Substitutions in a nanobody designed against ATP synthase subunit delta

The target was bacterial ATP synthase subunit delta, with this sequence: MADTFKIARKYAKTLFNAVEIDKFEEAFGQLSLVNEVMQKSRDIFSSLTSPLFSLNEKERTVGIISGAINLSGNIEKYLKYLAANGAIAILPEILKLAVDMYREKKKKTKAIVISAVEISEDIGRRLKDILGRLTSKDVEIEYDNDPSLLGGFIIKMGSTMYDSSLKGQLKLLEDELIKG

The starting binder was this nanobody, numbered sequentially and not by an antibody scheme: QVQLQESGGGLVQAGGSLRLSCAASGSILSINSVGWYRQAPGKEREFVAGIDPFDNTIYADSVKGRFTISRDNAKNTVYLQMNSLKPEDTAVYYCAVGRPFPSISEYRTPGAMDYWGQGTQVTVSS

A model of the two together, with the target as the first chain:
Amino acid sequence: MADTFKIARKYAKTLFNAVEIDKFEEAFGQLSLVNEVMQKSRDIFSSLTSPLFSLNEKERTVGIISGAINLSGNIEKYLKYLAANGAIAILPEILKLAVDMYREKKKKTKAIVISAVEISEDIGRRLKDILGRLTSKDVEIEYDNDPSLLGGFIIKMGSTMYDSSLKGQLKLLEDELIKG
Amino acid sequence: QVQLQESGGGLVQAGGSLRLSCAASGSILSINSVGWYRQAPGKEREFVAGIDPFDNTIYADSVKGRFTISRDNAKNTVYLQMNSLKPEDTAVYYCAVGRPFPSISEYRTPGAMDYWGQGTQVTVSS
Repeated sequence: MADTFKIARKYAKTLFNAVEIDKFEEAFGQLSLVNEVMQKSRDIFSSLTSPLFSLNEKERTVGIISGAINLSGNIEKYLKYLAANGAIAILPEILKLAVDMYREKKKKTKAIVISAVEISEDIGRRLKDILGRLTSKDVEIEYDNDPSLLGGFIIKMGSTMYDSSLKGQLKLLEDELIKG
Repeated sequence: QVQLQESGGGLVQAGGSLRLSCAASGSILSINSVGWYRQAPGKEREFVAGIDPFDNTIYADSVKGRFTISRDNAKNTVYLQMNSLKPEDTAVYYCAVGRPFPSISEYRTPGAMDYWGQGTQVTVSS
């Protein structure tokens, strides 16, 4: 359990080195097809995982699967890497950790901060910290200047807008920015 | 082999809430789509809510805004939070697992799902 988790985590991280974040969903879909094939065919599972088969035989089997379901070259290479290291049997665990890592990467969110004056780098860091605490996300701030604002900030996050004159969450944010 | 276990059903007053759980061992709930379905007496099994591996969700129109599907991969569990329950929600609720990224029509077609739980009864009294 603990050893399998550490090994699976290593190979999940390796997947992110092999596949750009914007192509991860496609890669996951391809690896999910391979996982399904392995789960439904005892012969294929054994051909990829058993020590009775040589590395060359395992790599040939990966190549056959790749041709049959049109894997990307980088996914075929990744699977050969797993087979060579005896890790292909834990593909389901690798996929579980990879999707968890992907979901964490997607939790990052963008906030647009609109103000009458340019925001100092120090105030920008405080805003990022406060918004991170309020949303439980890793917030990336974009600044926009609107000289027509009388004072304070307007913060837009997706469909949500925070105005410094409203709600208790904005009051806490206002207090942090003014007092700190 | 694959066993899905629903829990959390019961008797509840109209307007009340229940939280259903679907548990399985291993990675099956994490790397596949999961759907909740329900079957009232004398009716066909119908789609309620679905979630894919990336947490994209879909809901039947009859439950939108009242039901929320979610996943906790650390606990190998998928949940259905059911709020503002109505007598019409009375049914046996089933969780099911299907391919990772089904179409909307596949979600709405119970025969497209690969594995099913045994169901849990939800009864909403007036």

All structures and effects on binding described here were computed, not measured.

The first step changed the binder's Arg99, in CDR3, to Ser, and the variant was predicted to bind far worse than the starting design. Arg99 had made no consistent contact with the target, yet with serine there the nanobody could no longer be placed reliably. The contacts do not explain this loss. Arginine may have supported the shape of the loop, or its positive charge may have been drawn toward the target's nearby Glu36. The starting sequence remained the working design.

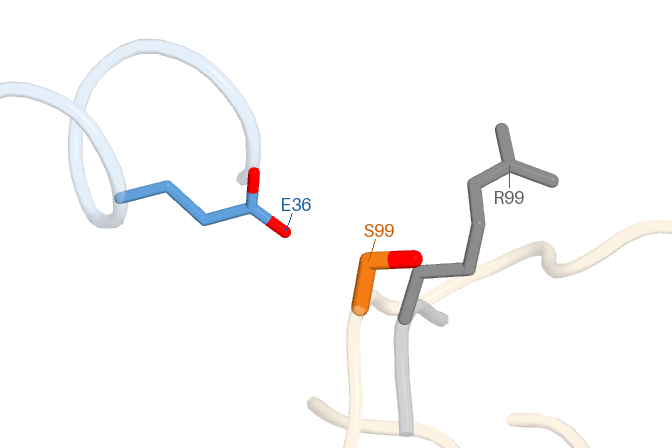
Arg99 to Ser near the target's Glu36, with the old side chain in gray, the new one in orange and the target's residues in blue. Throughout, dashed lines are the polar contacts of just the one model drawn; the discussion ignores those that don't recur across predictions.

Next, Asn56 in CDR2 was changed to Arg, which was predicted to improve binding. The asparagine had not engaged the target in any lasting way, whereas the longer, positively charged arginine formed a salt bridge with the target's Glu25. The backbone of the binder's Pro53 also gained a hydrogen bond to the target's Arg103. Reaching an acidic group with a complementary charge probably accounted for the gain, and Arg56 became part of the working design.

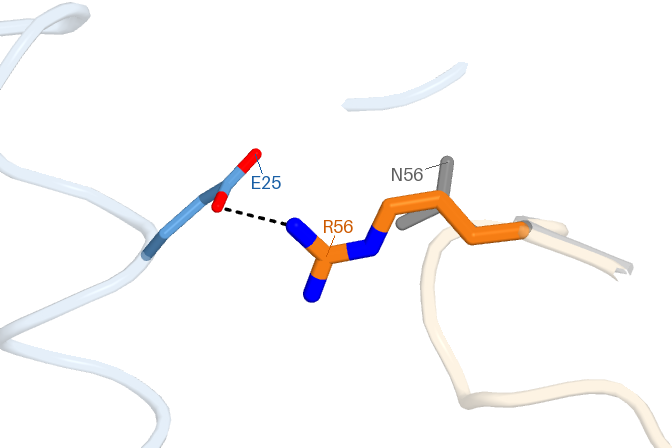
Asn56 to Arg, shown with the target's Glu25.

Changing Ile31 in CDR1 to Phe made predicted binding far worse. The isoleucine had nestled against the target's Phe28, Pro92, Leu95 and Lys96, a largely nonpolar patch on its helices, and the phenylalanine variant had no dependable bound arrangement. Both side chains are hydrophobic, so the likely problem was shape: a broad, rigid ring may not fit where a smaller branched chain did. Ile31 was kept.

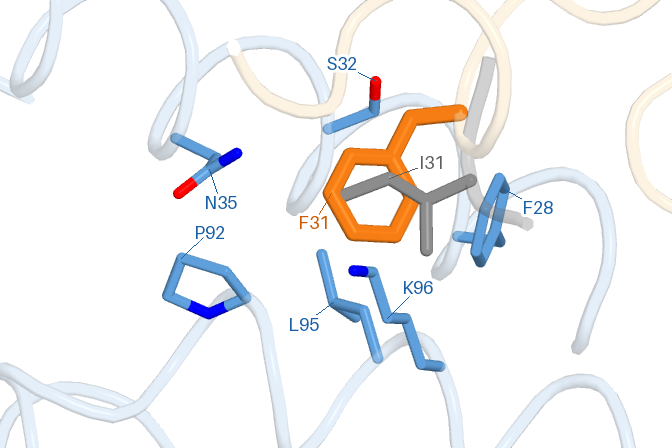
Ile31 to Phe among the target's Phe28, Ser32, Asn35, Pro92, Leu95 and Lys96.

The fourth step, Arg99 to Gly, was also predicted to bind far worse. In the working design, Arg99 only grazed the target's Glu36, and with glycine the nanobody's position became uncertain. So faint a contact hardly accounts for so large an effect. Glycine removes the charge and frees the backbone, either of which might have unsettled CDR3. The substitution was dropped.

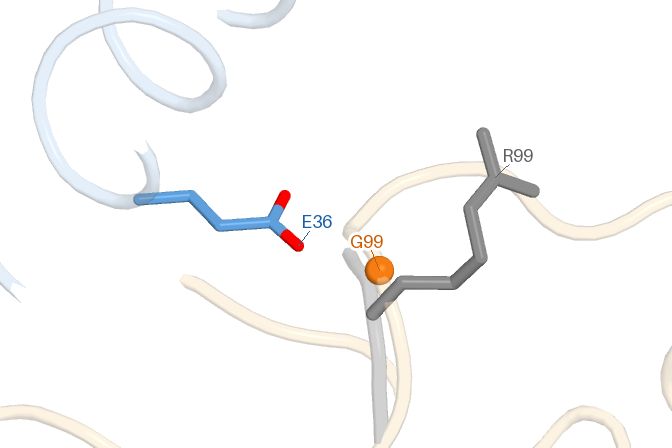
Arg99 to Gly, shown with the target's Glu36.

With Ser105 in CDR3 changed to Asn, predicted binding stayed about the same. Neither residue made a sustained contact with the target, so exchanging one small polar side chain for another apparently gave the interface nothing and cost it nothing. The working design retained Ser105.

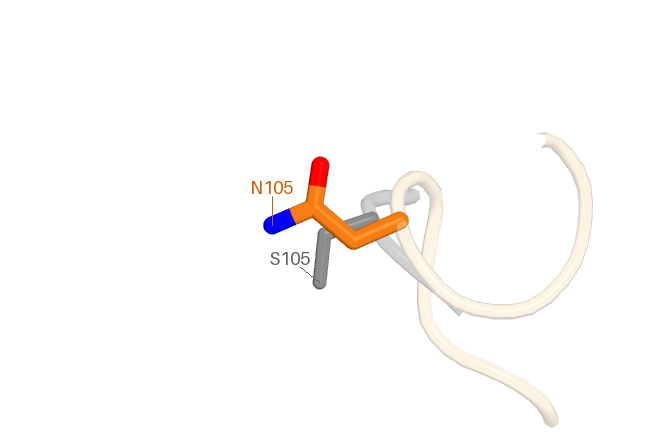
Ser105 to Asn, with no target residue close enough to be drawn.

Arg99 was then changed to Lys, and this variant was predicted to bind about as well as the working design. Lysine did not keep even the arginine's light touch on the target's Glu36, which suggests that the touch itself was dispensable. What lysine shares with arginine, and serine and glycine lack, is a long side chain ending in a positive charge. Length, charge or both may therefore have mattered here. With no gain from the exchange, Arg99 stayed.

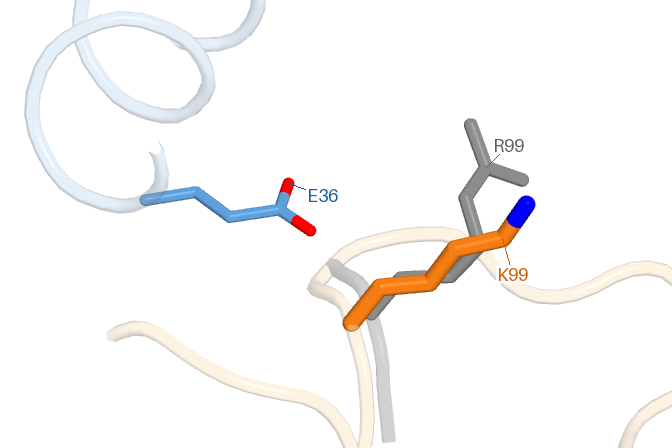
Arg99 to Lys, shown with the target's Glu36.

The seventh step repeated Arg99 to Ser, now in the design carrying Arg56, and predicted binding was worse. The serine made no regular contact in place of the marginal one with the target's Glu36. The penalty was smaller than in the starting design, a reminder that the size of an effect can depend on the rest of the sequence. Its direction again fitted a preference for a long, basic residue, and Arg99 was retained.

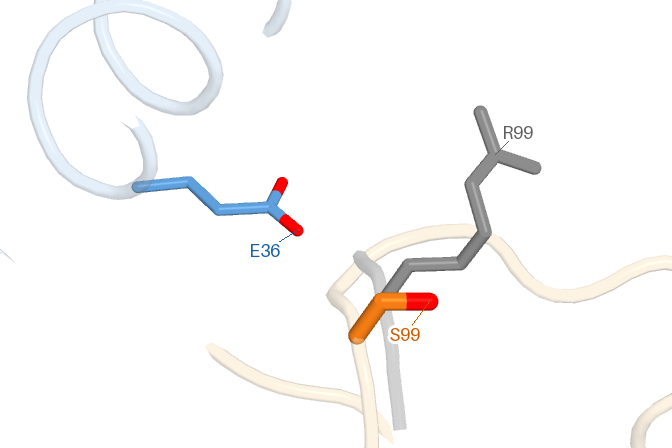
Arg99 to Ser, drawn beside the target's Glu36.

When the binder's Arg56 was changed to Ser, the design was predicted to bind worse. The salt bridge with the target's Glu25 disappeared, and the short, neutral serine found no other partner. This resembled the situation with the original asparagine and supported the inference that reach and charge made arginine useful. The working design kept Arg56.

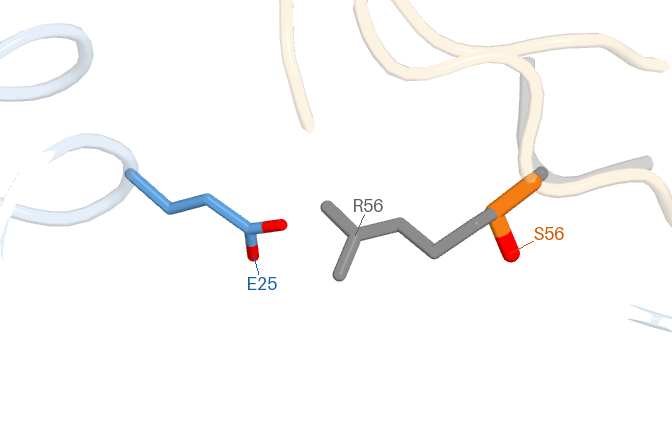
Arg56 to Ser, shown with the target's Glu25.

The substitution of Phe54 to Glu, in CDR2, gave far worse predicted binding. The phenylalanine ring had rested against the target's Phe24, Glu25, Phe28, Val99 and Tyr102, a surface rich in aromatic and nonpolar groups. No trustworthy complex emerged for the variant. Glutamate probably failed on two fronts, giving up the ring's hydrophobic packing and bringing a negative charge close to the target's Glu25. Phe54 remained in place.

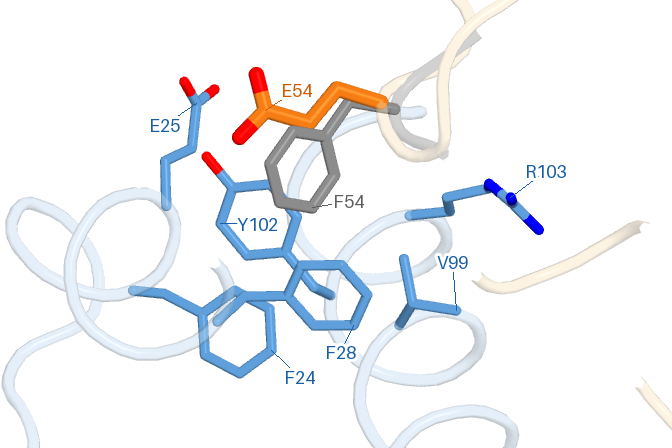
Phe54 to Glu, with the variant laid onto the earlier design's pose, among the target's Phe24, Glu25, Phe28, Val99, Tyr102 and Arg103.

In the tenth step, Ser27 in CDR1 was changed to Asn, and the nanobody was predicted to bind worse. The serine had made a hydrogen bond to the backbone of the target's Pro92 and lain against both that proline and Lys96. Asparagine kept only the contact with Lys96, and the nanobody shifted on the target. In its framework, Asn73 gained a hydrogen bond to the target's Arg103, while Asn76 lost one to Lys96. Bonding to a backbone requires a close, well-aligned approach, which the larger amide seemingly could not reproduce. The substitution was not carried forward.

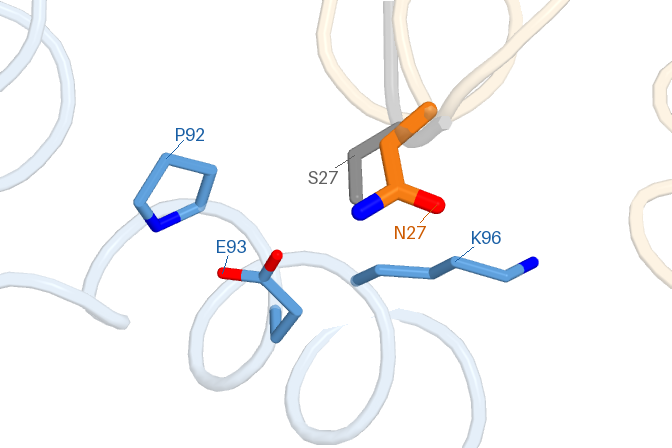
Ser27 to Asn, shown with the target's Pro92, Glu93 and Lys96.

Arg56 to Ile came next and was predicted to bind far worse. Where arginine had paired with the target's Glu25, isoleucine offered no charge, and the variant could not be positioned with confidence. It fared worse than serine, so the missing salt bridge was probably only part of the cost. A branched, greasy side chain may also have suited this polar spot, or the local loop shape, poorly. Arg56 was again kept.

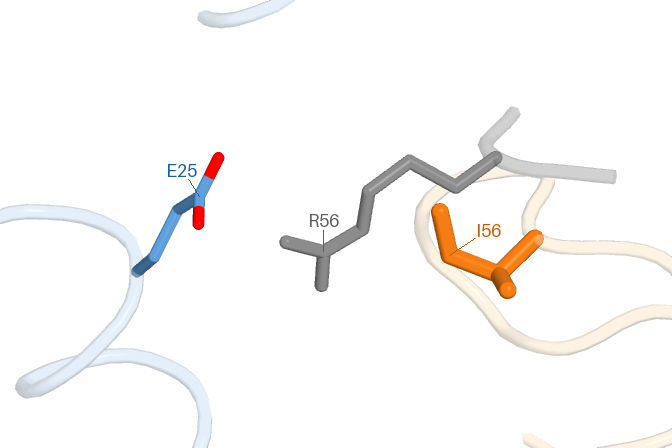
Arg56 to Ile, shown with the target's Glu25.

Predicted binding was also far worse after Ser27 was changed to Lys. The serine's close fit against the target's Pro92 and Lys96 gave way to a complex too uncertain to interpret. Lysine is much longer and would bring a positive charge near the target's Lys96, a drawback that the neighboring Glu93 apparently did not offset. Together with the asparagine result, this suggested that the position needed a small hydrogen-bonding residue. Ser27 stayed.

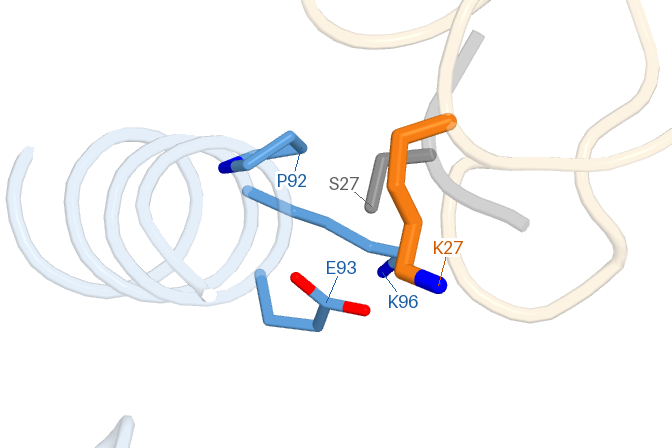
Ser27 to Lys, shown with the target's Pro92, Glu93 and Lys96.

The thirteenth step changed Pro100 in CDR3 to Ala, and the result was predicted to bind better. Both residues merely brushed the target's Ser32. The difference appeared next door, where the binder's Phe101, already against the target's Phe28, gained a contact with Gly29. Proline restricts the backbone, so removing it may have let the neighboring ring settle closer to the helix. Ala100 joined Arg56 in the working design.

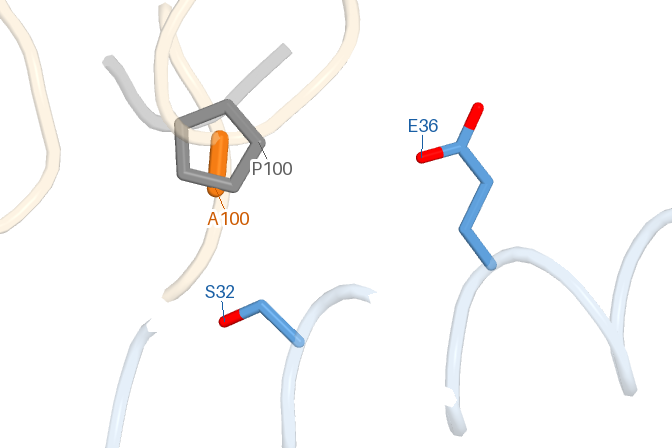
Pro100 to Ala, shown with the target's Ser32 and Glu36.

Changing Ile58 in CDR2 to Val left predicted binding essentially unchanged. Neither side chain had a persistent contact with the target, and valine is a similar branched residue only one carbon smaller, so there was probably little to disturb. Ile58 was retained.

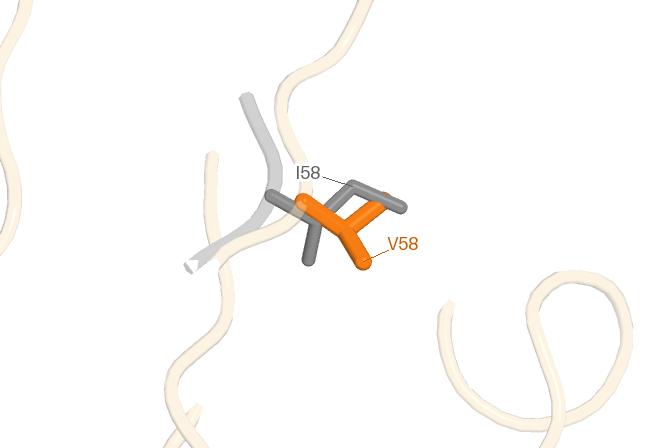
Ile58 to Val, with no target residue near enough to be shown.

Pro102 in CDR3 was then changed to Leu, and this variant was predicted to bind better. Neither the proline nor the leucine was in regular contact with the target, so the contacts leave the gain unexplained. An effect on the shape of the loop beside Phe101 is possible but unproven. Leu102 was carried forward.

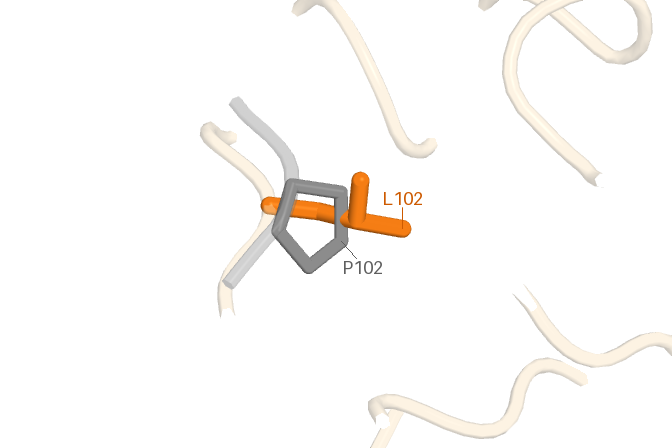
Pro102 to Leu, with no target residue close enough to be drawn.

The best design overall combined Asn56 to Arg, Pro100 to Ala and Pro102 to Leu. It was predicted to bind far better than the starting nanobody, although confidence in its modelled interface was only moderate. Its sequence was: QVQLQESGGGLVQAGGSLRLSCAASGSILSINSVGWYRQAPGKEREFVAGIDPFDRTIYADSVKGRFTISRDNAKNTVYLQMNSLKPEDTAVYYCAVGRAFLSISEYRTPGAMDYWGQGTQVTVSS

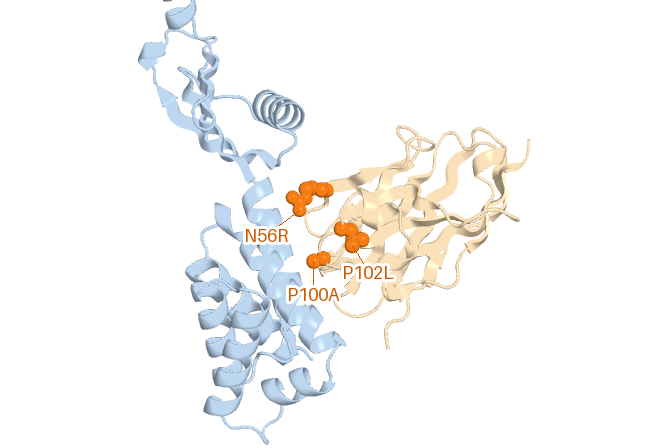
The whole final complex, with the target in pale blue, the binder in pale orange and the side chains that differ from the start as orange spheres.

For this target, the predictions favored a binder that covered the nonpolar helical surface around the target's Phe28, here with Ile31, Pro53, Phe54 and Phe101. They preferred a branched aliphatic side chain to a bulky ring at binder position 31, and an aromatic ring to an acid at position 54. At position 27 they favored a small serine able to bond to the backbone of the target's Pro92, and penalized the larger asparagine and lysine.

Around that core, the predictions favored complementary charges, above all the binder's Arg56 against the target's Glu25, where neutral polar or hydrophobic residues did worse. The modelled interface also paired the binder's Asp55 with the target's Arg103, set the binder's Ser30 against the target's Lys96, and used framework hydrogen bonds from Asn73 to the target's Lys96 and Asp100 and from Asn76 to Lys96. None of these binder residues was varied, nor was Arg71, which ended up near the like charge of the target's Arg103.

In CDR3, the predictions favored a long, basic arginine or lysine at position 99 over serine or glycine, and alanine and leucine over the prolines at positions 100 and 102, even though these positions had little or no direct contact with the target.